# Nanobody mutations against an HTH GntR-type domain-containing protein

Target, an HTH GntR-type domain-containing protein or one domain of it: MYIEIDETSRVPVYLQLANQMIHHIAEGNVVPYDQLPSGRAFAKSLQINMHTVNKAYHYLEEKQLILVQPKSGAIIHPDALKAATKVEREDLISRLKPIIDEAKCKQLDVADLLKLIEKGEG

Starting nanobody: QVQLVETGGGLVQAGGSLRLSCAASGRSLSDLDLAWFRQAPGTEREFVALISADGFIAYADSVKGRFVISRDNDKNMAYLQMNSLKSEDTAIYYCGAVDSEGGLTVSRILRGGYWGQGTQVTVSS

Here is the predicted structure of the unmutated complex.
């Protein structure tokens, strides 16, 4: 699983890691039940501290995209690719709305913006 | 390379048990991650259970508590003990394997693993 960290970015490192892991799940590059590296092993591989990896894993766990098991490490959640629940859908909408409103302030066509994101212009 | 052959399938009544075997040749199972998958007609192949070379075990929610995966590295065999069988367990069962690389076992098998030819399990109600 390829991860690229930019320590000069305004985006916190844990969120860069989490967002790239979400992308890999969304693209099918990793699948439900796949075993993830331990926080220590992943931190060593990425040359970042273990707390940052643990924070990213906690972020993903709260979204039910991974399942953290005591002593067994983390896996991609069995339900990670299942249809969103009503609560999950409402949460996604509530988080997108401020971004869409900002795009409107900047006179960006939201439909065109979404097409660019789907083509990998993100 | 690695060759995998599944045996032990058959017809069984609901509530019954079967034990599937996966015989490996060409390489030692001690270096491989192994998983069982199943496929019913008209569906995608689905994950059932895995056992990694270092002993990590996971089960699909639909089989947890009923199925037990194991391996015998001395015999180069893996097993799937299937208990309390249900009609929805009817499928062709495949064993798959891939070089152990510390995780991502299911996706690595699906992308480029070694596969057996499968064994039919039919559960009559």

The site centred on the target's loop from Asn29 to Pro37, with the strand residues Ser72 and Ile75 nearby. The nanobody met it with CDR3, CDR2 and part of its framework. Numbering is sequential along each chain and follows no antibody scheme.

All structures and outcomes here were computed, not measured, and real binding may differ. Each round mutated the current lead, the best design up to that point, and was compared with it.

## Round 1: tryptophan in place of Phe56

Tryptophan in place of Phe56 gave a large predicted loss of affinity. In CDR2, the phenylalanine had rested against the target's Gln35, Ser72 and Ile75. The variant could not be placed reliably, perhaps because the larger ring crowded that surface, and it was dropped.

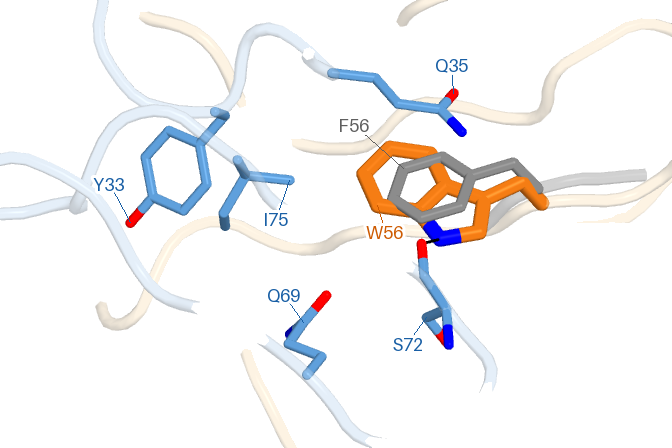
Tryptophan (orange) in place of Phe56 (gray), near the target's Gln35, Ser72 and Ile75 (blue). These views use one predicted model apiece and draw its polar contacts as dashes; the discussion ignores those that don't recur across predictions.

## Round 2: leucine in place of Phe56

According to the prediction, leucine in place of Phe56 made the binder much worse at holding the target. No dependable binding mode emerged. Leucine is also hydrophobic, so that property alone seemed insufficient here. Phenylalanine stayed.

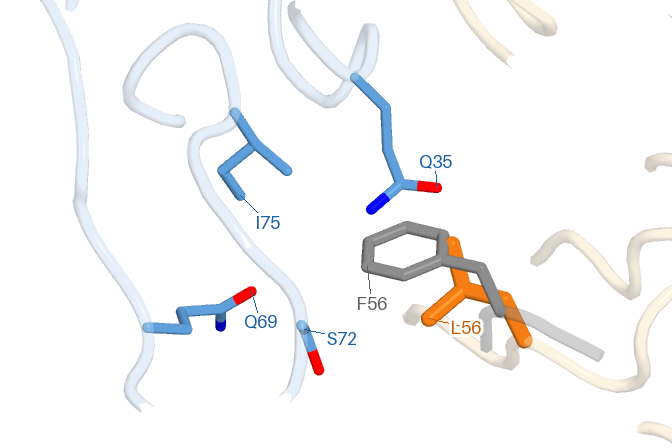
Leucine in place of Phe56, near the target's Gln35, Ser72 and Ile75.

## Round 3: isoleucine in place of Thr105

Isoleucine in place of Thr105 rendered the binder far less potent in the model, with no convincing pose. This CDR3 threonine had hydrogen-bonded to the target's Asp34 through its backbone, which isoleucine could also do, so that contact did not explain the loss. Threonine, whose hydroxyl may have mattered, was retained.

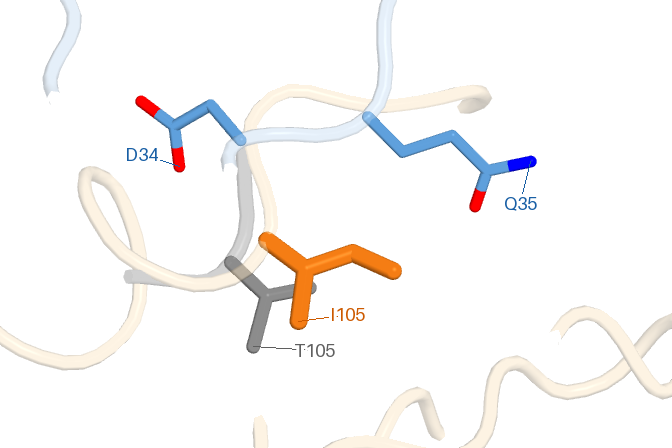
Isoleucine in place of Thr105, beside the target's Asp34 and Gln35.

## Round 4: serine in place of Phe56

With serine in place of Phe56, predicted binding fell steeply and the complex became uncertain. A small polar side chain probably replaced little of the ring's packing. The mutation was discarded.

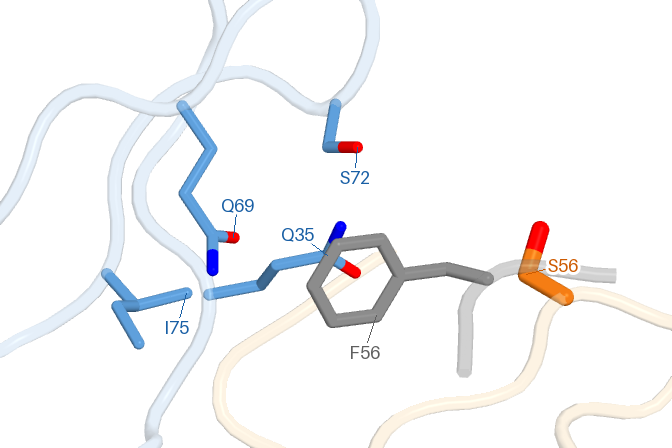
Serine in place of Phe56, near the target's Gln35, Ser72 and Ile75.

## Round 5: lysine in place of Gly103

For lysine in place of Gly103, the computed call was weaker binding. The CDR3 glycine had only grazed the target's Gln35, whereas lysine lay along Gln35, Leu36 and Pro37. A flexible, charged chain may have suited this partly nonpolar patch poorly despite the added contact. It was not kept.

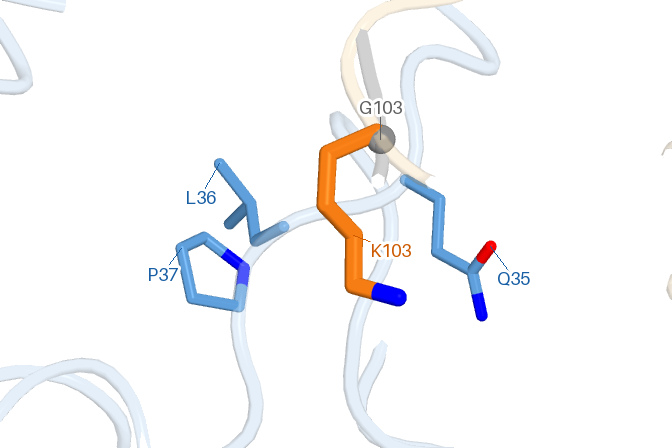
Lysine in place of Gly103, with the target's Gln35, Leu36 and Pro37.

## Round 6: lysine, histidine and threonine in place of Phe56, Leu104 and Ser107

Lysine in place of Phe56, histidine in place of Leu104 and threonine in place of Ser107 together brought a large predicted loss of affinity. Leu104 had touched the target's Val30 and Asp34 and paired backbones with Gln35. Ser107 had touched Val31 and hydrogen-bonded to Asp34. The rejected variant had no reliable pose, and no single mutation could be blamed.

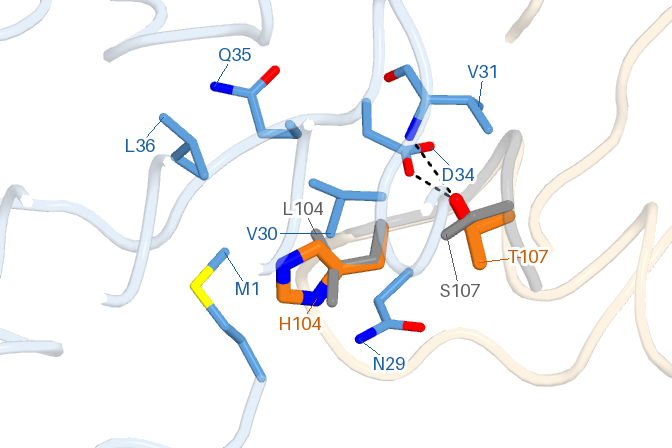
Histidine in place of Leu104 and threonine in place of Ser107, near the target's Val30, Val31, Asp34 and Gln35.

## Round 7: valine in place of Ala58

Valine in place of Ala58 was predicted to make the binder better at holding the target. The CDR2 alanine had made no consistent contact, but valine reached the target's Tyr33 and Ile75, plausibly filling a hydrophobic gap. The binder's Ala60 also met Tyr33, and Thr105 gained a backbone hydrogen bond to the target's Gln35. This became the current lead.

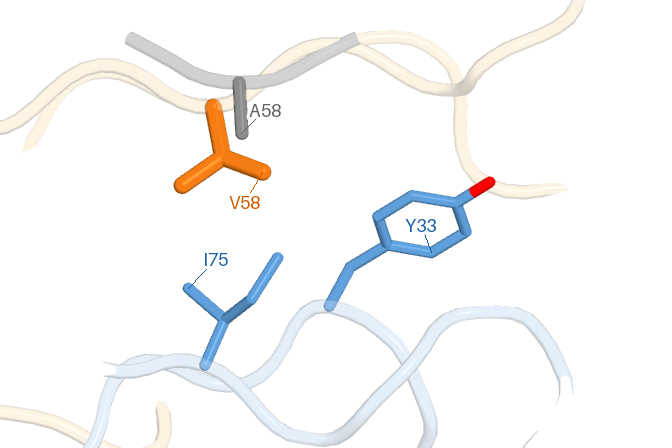
Valine in place of Ala58, with the target's Tyr33 and Ile75.

## Round 8: asparagine in place of Val106, aspartate in place of Arg111

Asparagine in place of Val106 and aspartate in place of Arg111 left the binder far less potent in the prediction, without a trustworthy pose. Val106 had nestled against the target's Val31 and Tyr33, and Arg111 had hydrogen-bonded to the backbone of Asn29. Lost hydrophobic packing, the charge reversal or both could have been responsible. Neither mutation went forward.

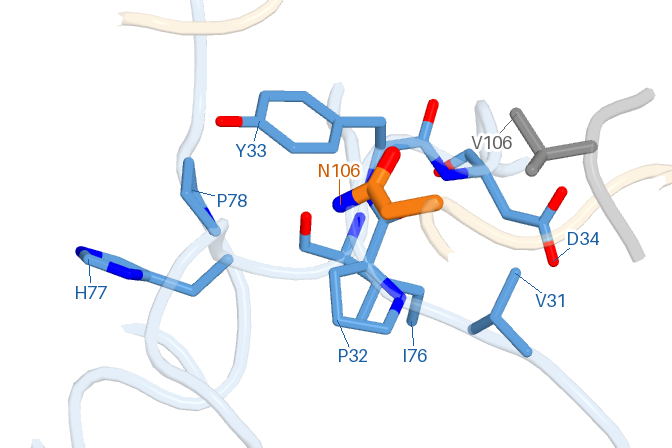
Asparagine in place of Val106, laid onto the earlier design's pose near the target's Val31, Tyr33 and Asp34.

## Round 9: leucine in place of Thr105

With leucine in place of Thr105, modelled binding dropped sharply and no clear complex emerged. In the current lead, threonine bonded to the target's Asp34 and Gln35 through its backbone and to Gln35 through its side chain. Leucine, like isoleucine, lacks a hydroxyl, suggesting that this group helped hold the loop. Threonine remained.

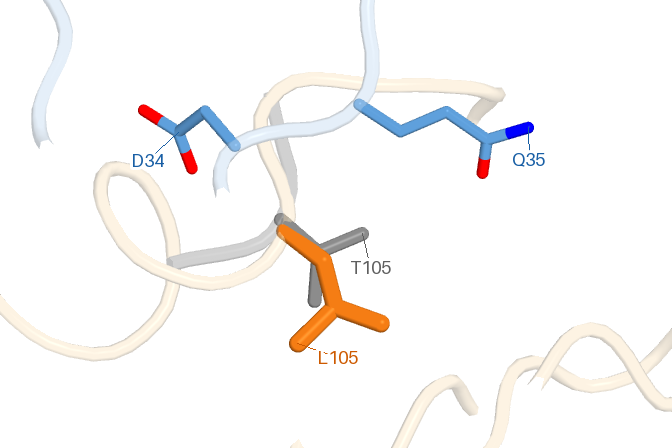
Leucine in place of Thr105, beside the target's Asp34 and Gln35.

## Round 10: alanine in place of Ser107

For alanine in place of Ser107, the computed call was much weaker binding, with an unresolved pose. Alanine removed only the hydroxyl, so the serine's side-chain hydrogen bond to the target's Asp34 was probably important. The lead was unchanged.

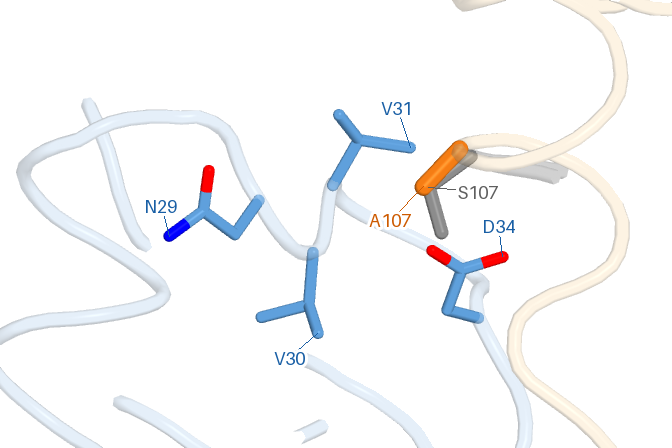
Alanine in place of Ser107, near the target's Val31 and Asp34.

## Round 11: alanine, isoleucine and tyrosine in place of Ser28, Phe56 and Gly103

Alanine in place of Ser28, isoleucine in place of Phe56 and tyrosine in place of Gly103 jointly gave a predicted gain of affinity. Position 28, in CDR1, had no stable contact before or after. Ile56 kept only the contact with the target's Ser72, while Tyr103 covered Gln35, Leu36 and Pro37. The binder's Leu50 and the backbone of Gly102 also engaged Gln35.

The new ring was a plausible contributor, but no mutation was tested alone. The contacts did not explain why isoleucine was tolerated where leucine had not been, though the surrounding sequence now differed. All three mutations entered the current lead.

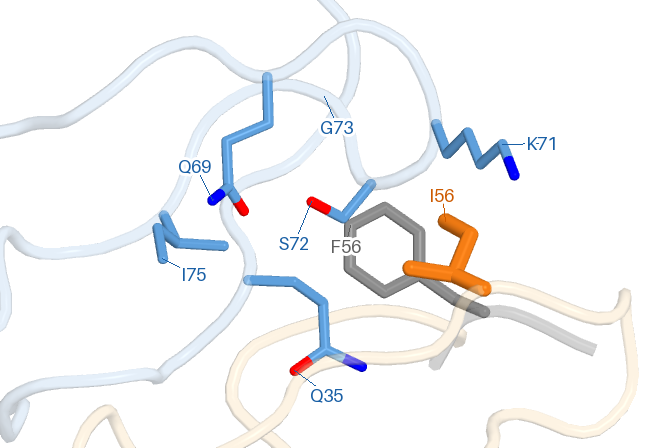
Isoleucine in place of Phe56, near the target's Gln35, Ser72 and Ile75.

## Round 12: phenylalanine in place of Tyr103

According to the prediction, phenylalanine in place of Tyr103 made the binder about equally good at holding the target. It covered the same target residues, Gln35, Leu36 and Pro37, so the hydroxyl appeared dispensable. Tyrosine was carried forward.

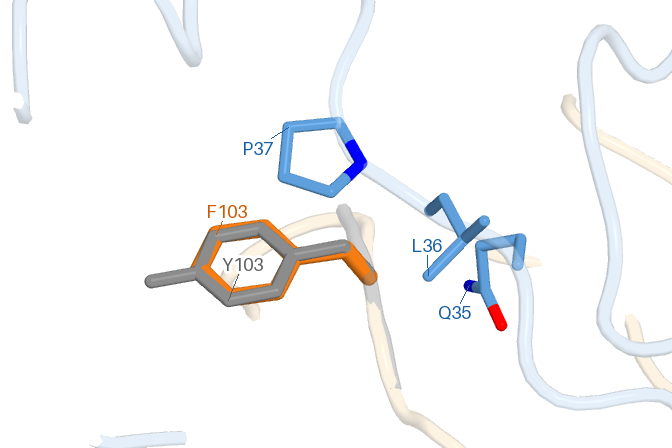
Phenylalanine in place of Tyr103, with the target's Gln35, Leu36 and Pro37.

## Round 13: aspartate in place of Ser107

Aspartate in place of Ser107 rendered the binder far less potent in the model, and its placement was doubtful. Like alanine, it could not supply serine's hydroxyl to the target's Asp34, and its negative charge probably added repulsion. Serine stayed.

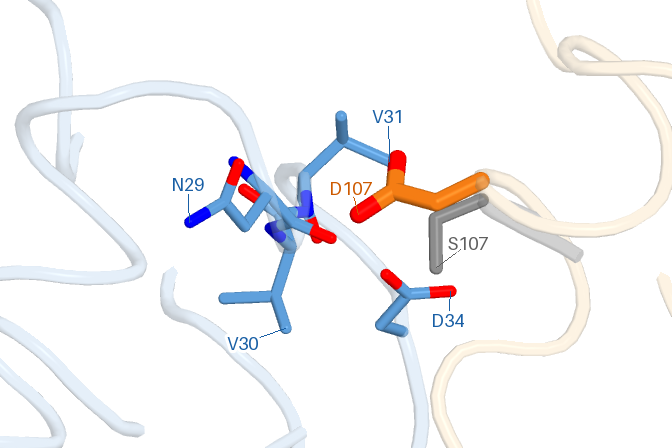
Aspartate in place of Ser107, laid onto the earlier design's pose near the target's Val31 and Asp34.

## Round 14: histidine in place of Ser52

With histidine in place of Ser52, predicted binding went down. The CDR2 serine had just brushed the target's Gln35. Histidine pressed against it, but the binder's Leu50, Gly102 and Tyr103 lost their contacts with that glutamine, suggesting that the ring had displaced them. The mutation was set aside.

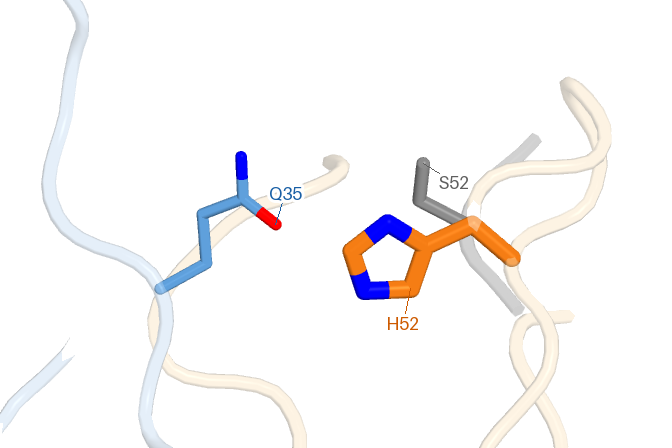
Histidine in place of Ser52, beside the target's Gln35.

## Round 15: tryptophan in place of Tyr103, glycine in place of Leu104

For tryptophan in place of Tyr103 with glycine in place of Leu104, the computed call was improved binding. Trp103 left the target's Gln35, kept Leu36 and Pro37, and reached Met1 and Val30. Gly104 gave up leucine's packing against Val30 and Asp34 but preserved the backbone pairing with Gln35. The binder's Leu50 and Gly102 lost touch with Gln35, and Val106 stopped packing against Asp34.

Removing the leucine may have opened room for the larger ring, although neither mutation was isolated. The pair joined the current lead.

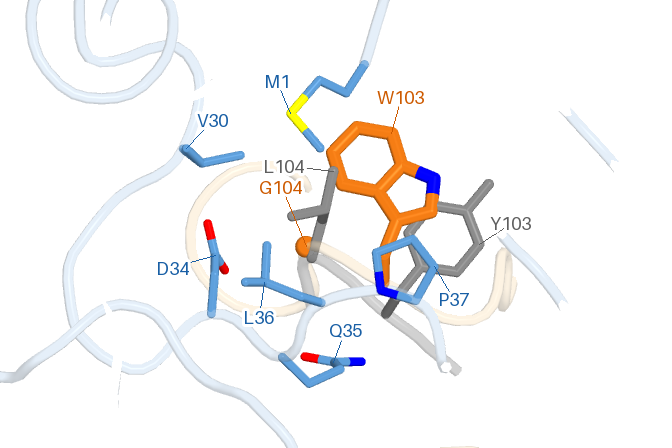
Tryptophan in place of Tyr103 and glycine in place of Leu104, near the target's Met1, Val30, Gln35, Leu36 and Pro37.

## Round 16: aspartate in place of Gly104

Aspartate in place of Gly104 produced a large predicted loss of affinity. It kept the backbone pairing with the target's Gln35 and hydrogen-bonded to the backbone of Met1, but sat close to the like-charged Asp34. The binder's Trp103 lost Met1 and Val30 and, with Leu50 and Gly102, engaged Gln35 instead. Repulsion and a displaced ring probably outweighed the new contacts. Glycine was retained.

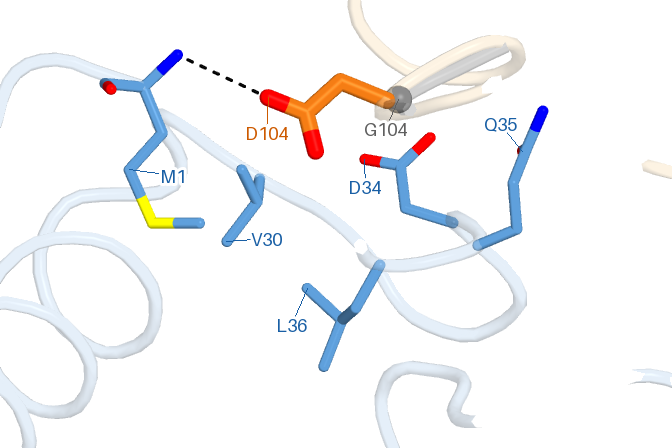
Aspartate in place of Gly104, near the target's Met1, Val30, Asp34 and Gln35.

## The final design

The best design came from round 15: QVQLVETGGGLVQAGGSLRLSCAASGRALSDLDLAWFRQAPGTEREFVALISADGIIVYADSVKGRFVISRDNDKNMAYLQMNSLKSEDTAIYYCGAVDSEGWGTVSRILRGGYWGQGTQVTVSS

It differed from the start at Ala28, Ile56, Val58, Trp103 and Gly104, and was predicted to bind far better, with a confidently modelled interface.

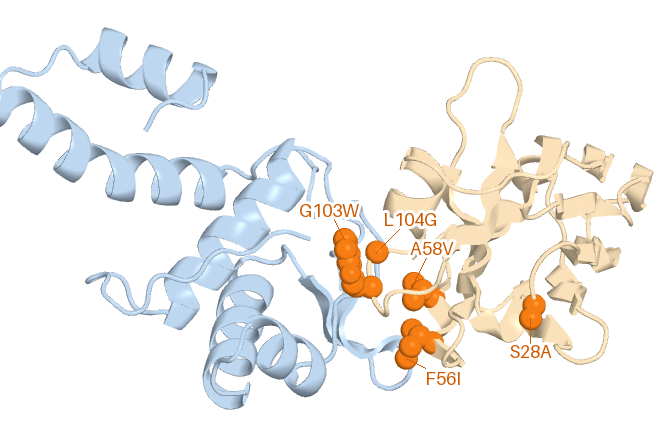
The final complex, with the target pale blue, the binder pale orange and side chains that differ from the start as orange spheres.

## What this target wants from a binder

The predictions favored a CDR3 whose backbone, from position 104 to 107, hydrogen-bonded to the target's Asp34 and Gln35, supported by the hydroxyls of Thr105 and Ser107. They also favored an aromatic ring at binder position 103 over the target's Leu36 and Pro37, best as tryptophan paired with Gly104.

In the model, the binder's Phe47, Val58, Ala60 and Val106 gave the target's Tyr33 nonpolar company, and Arg111 bonded to the backbone of Asn29. Of these, only valine at 58 was tested alone. Binder position 56 was selective, accepting phenylalanine or, alongside other mutations, isoleucine.

The predictions argued against acidic side chains at binder positions 104 and 107 near the target's Asp34, and against losing either hydroxyl. They also disfavored lysine at 103, histidine at 52, and tryptophan, leucine or serine at 56.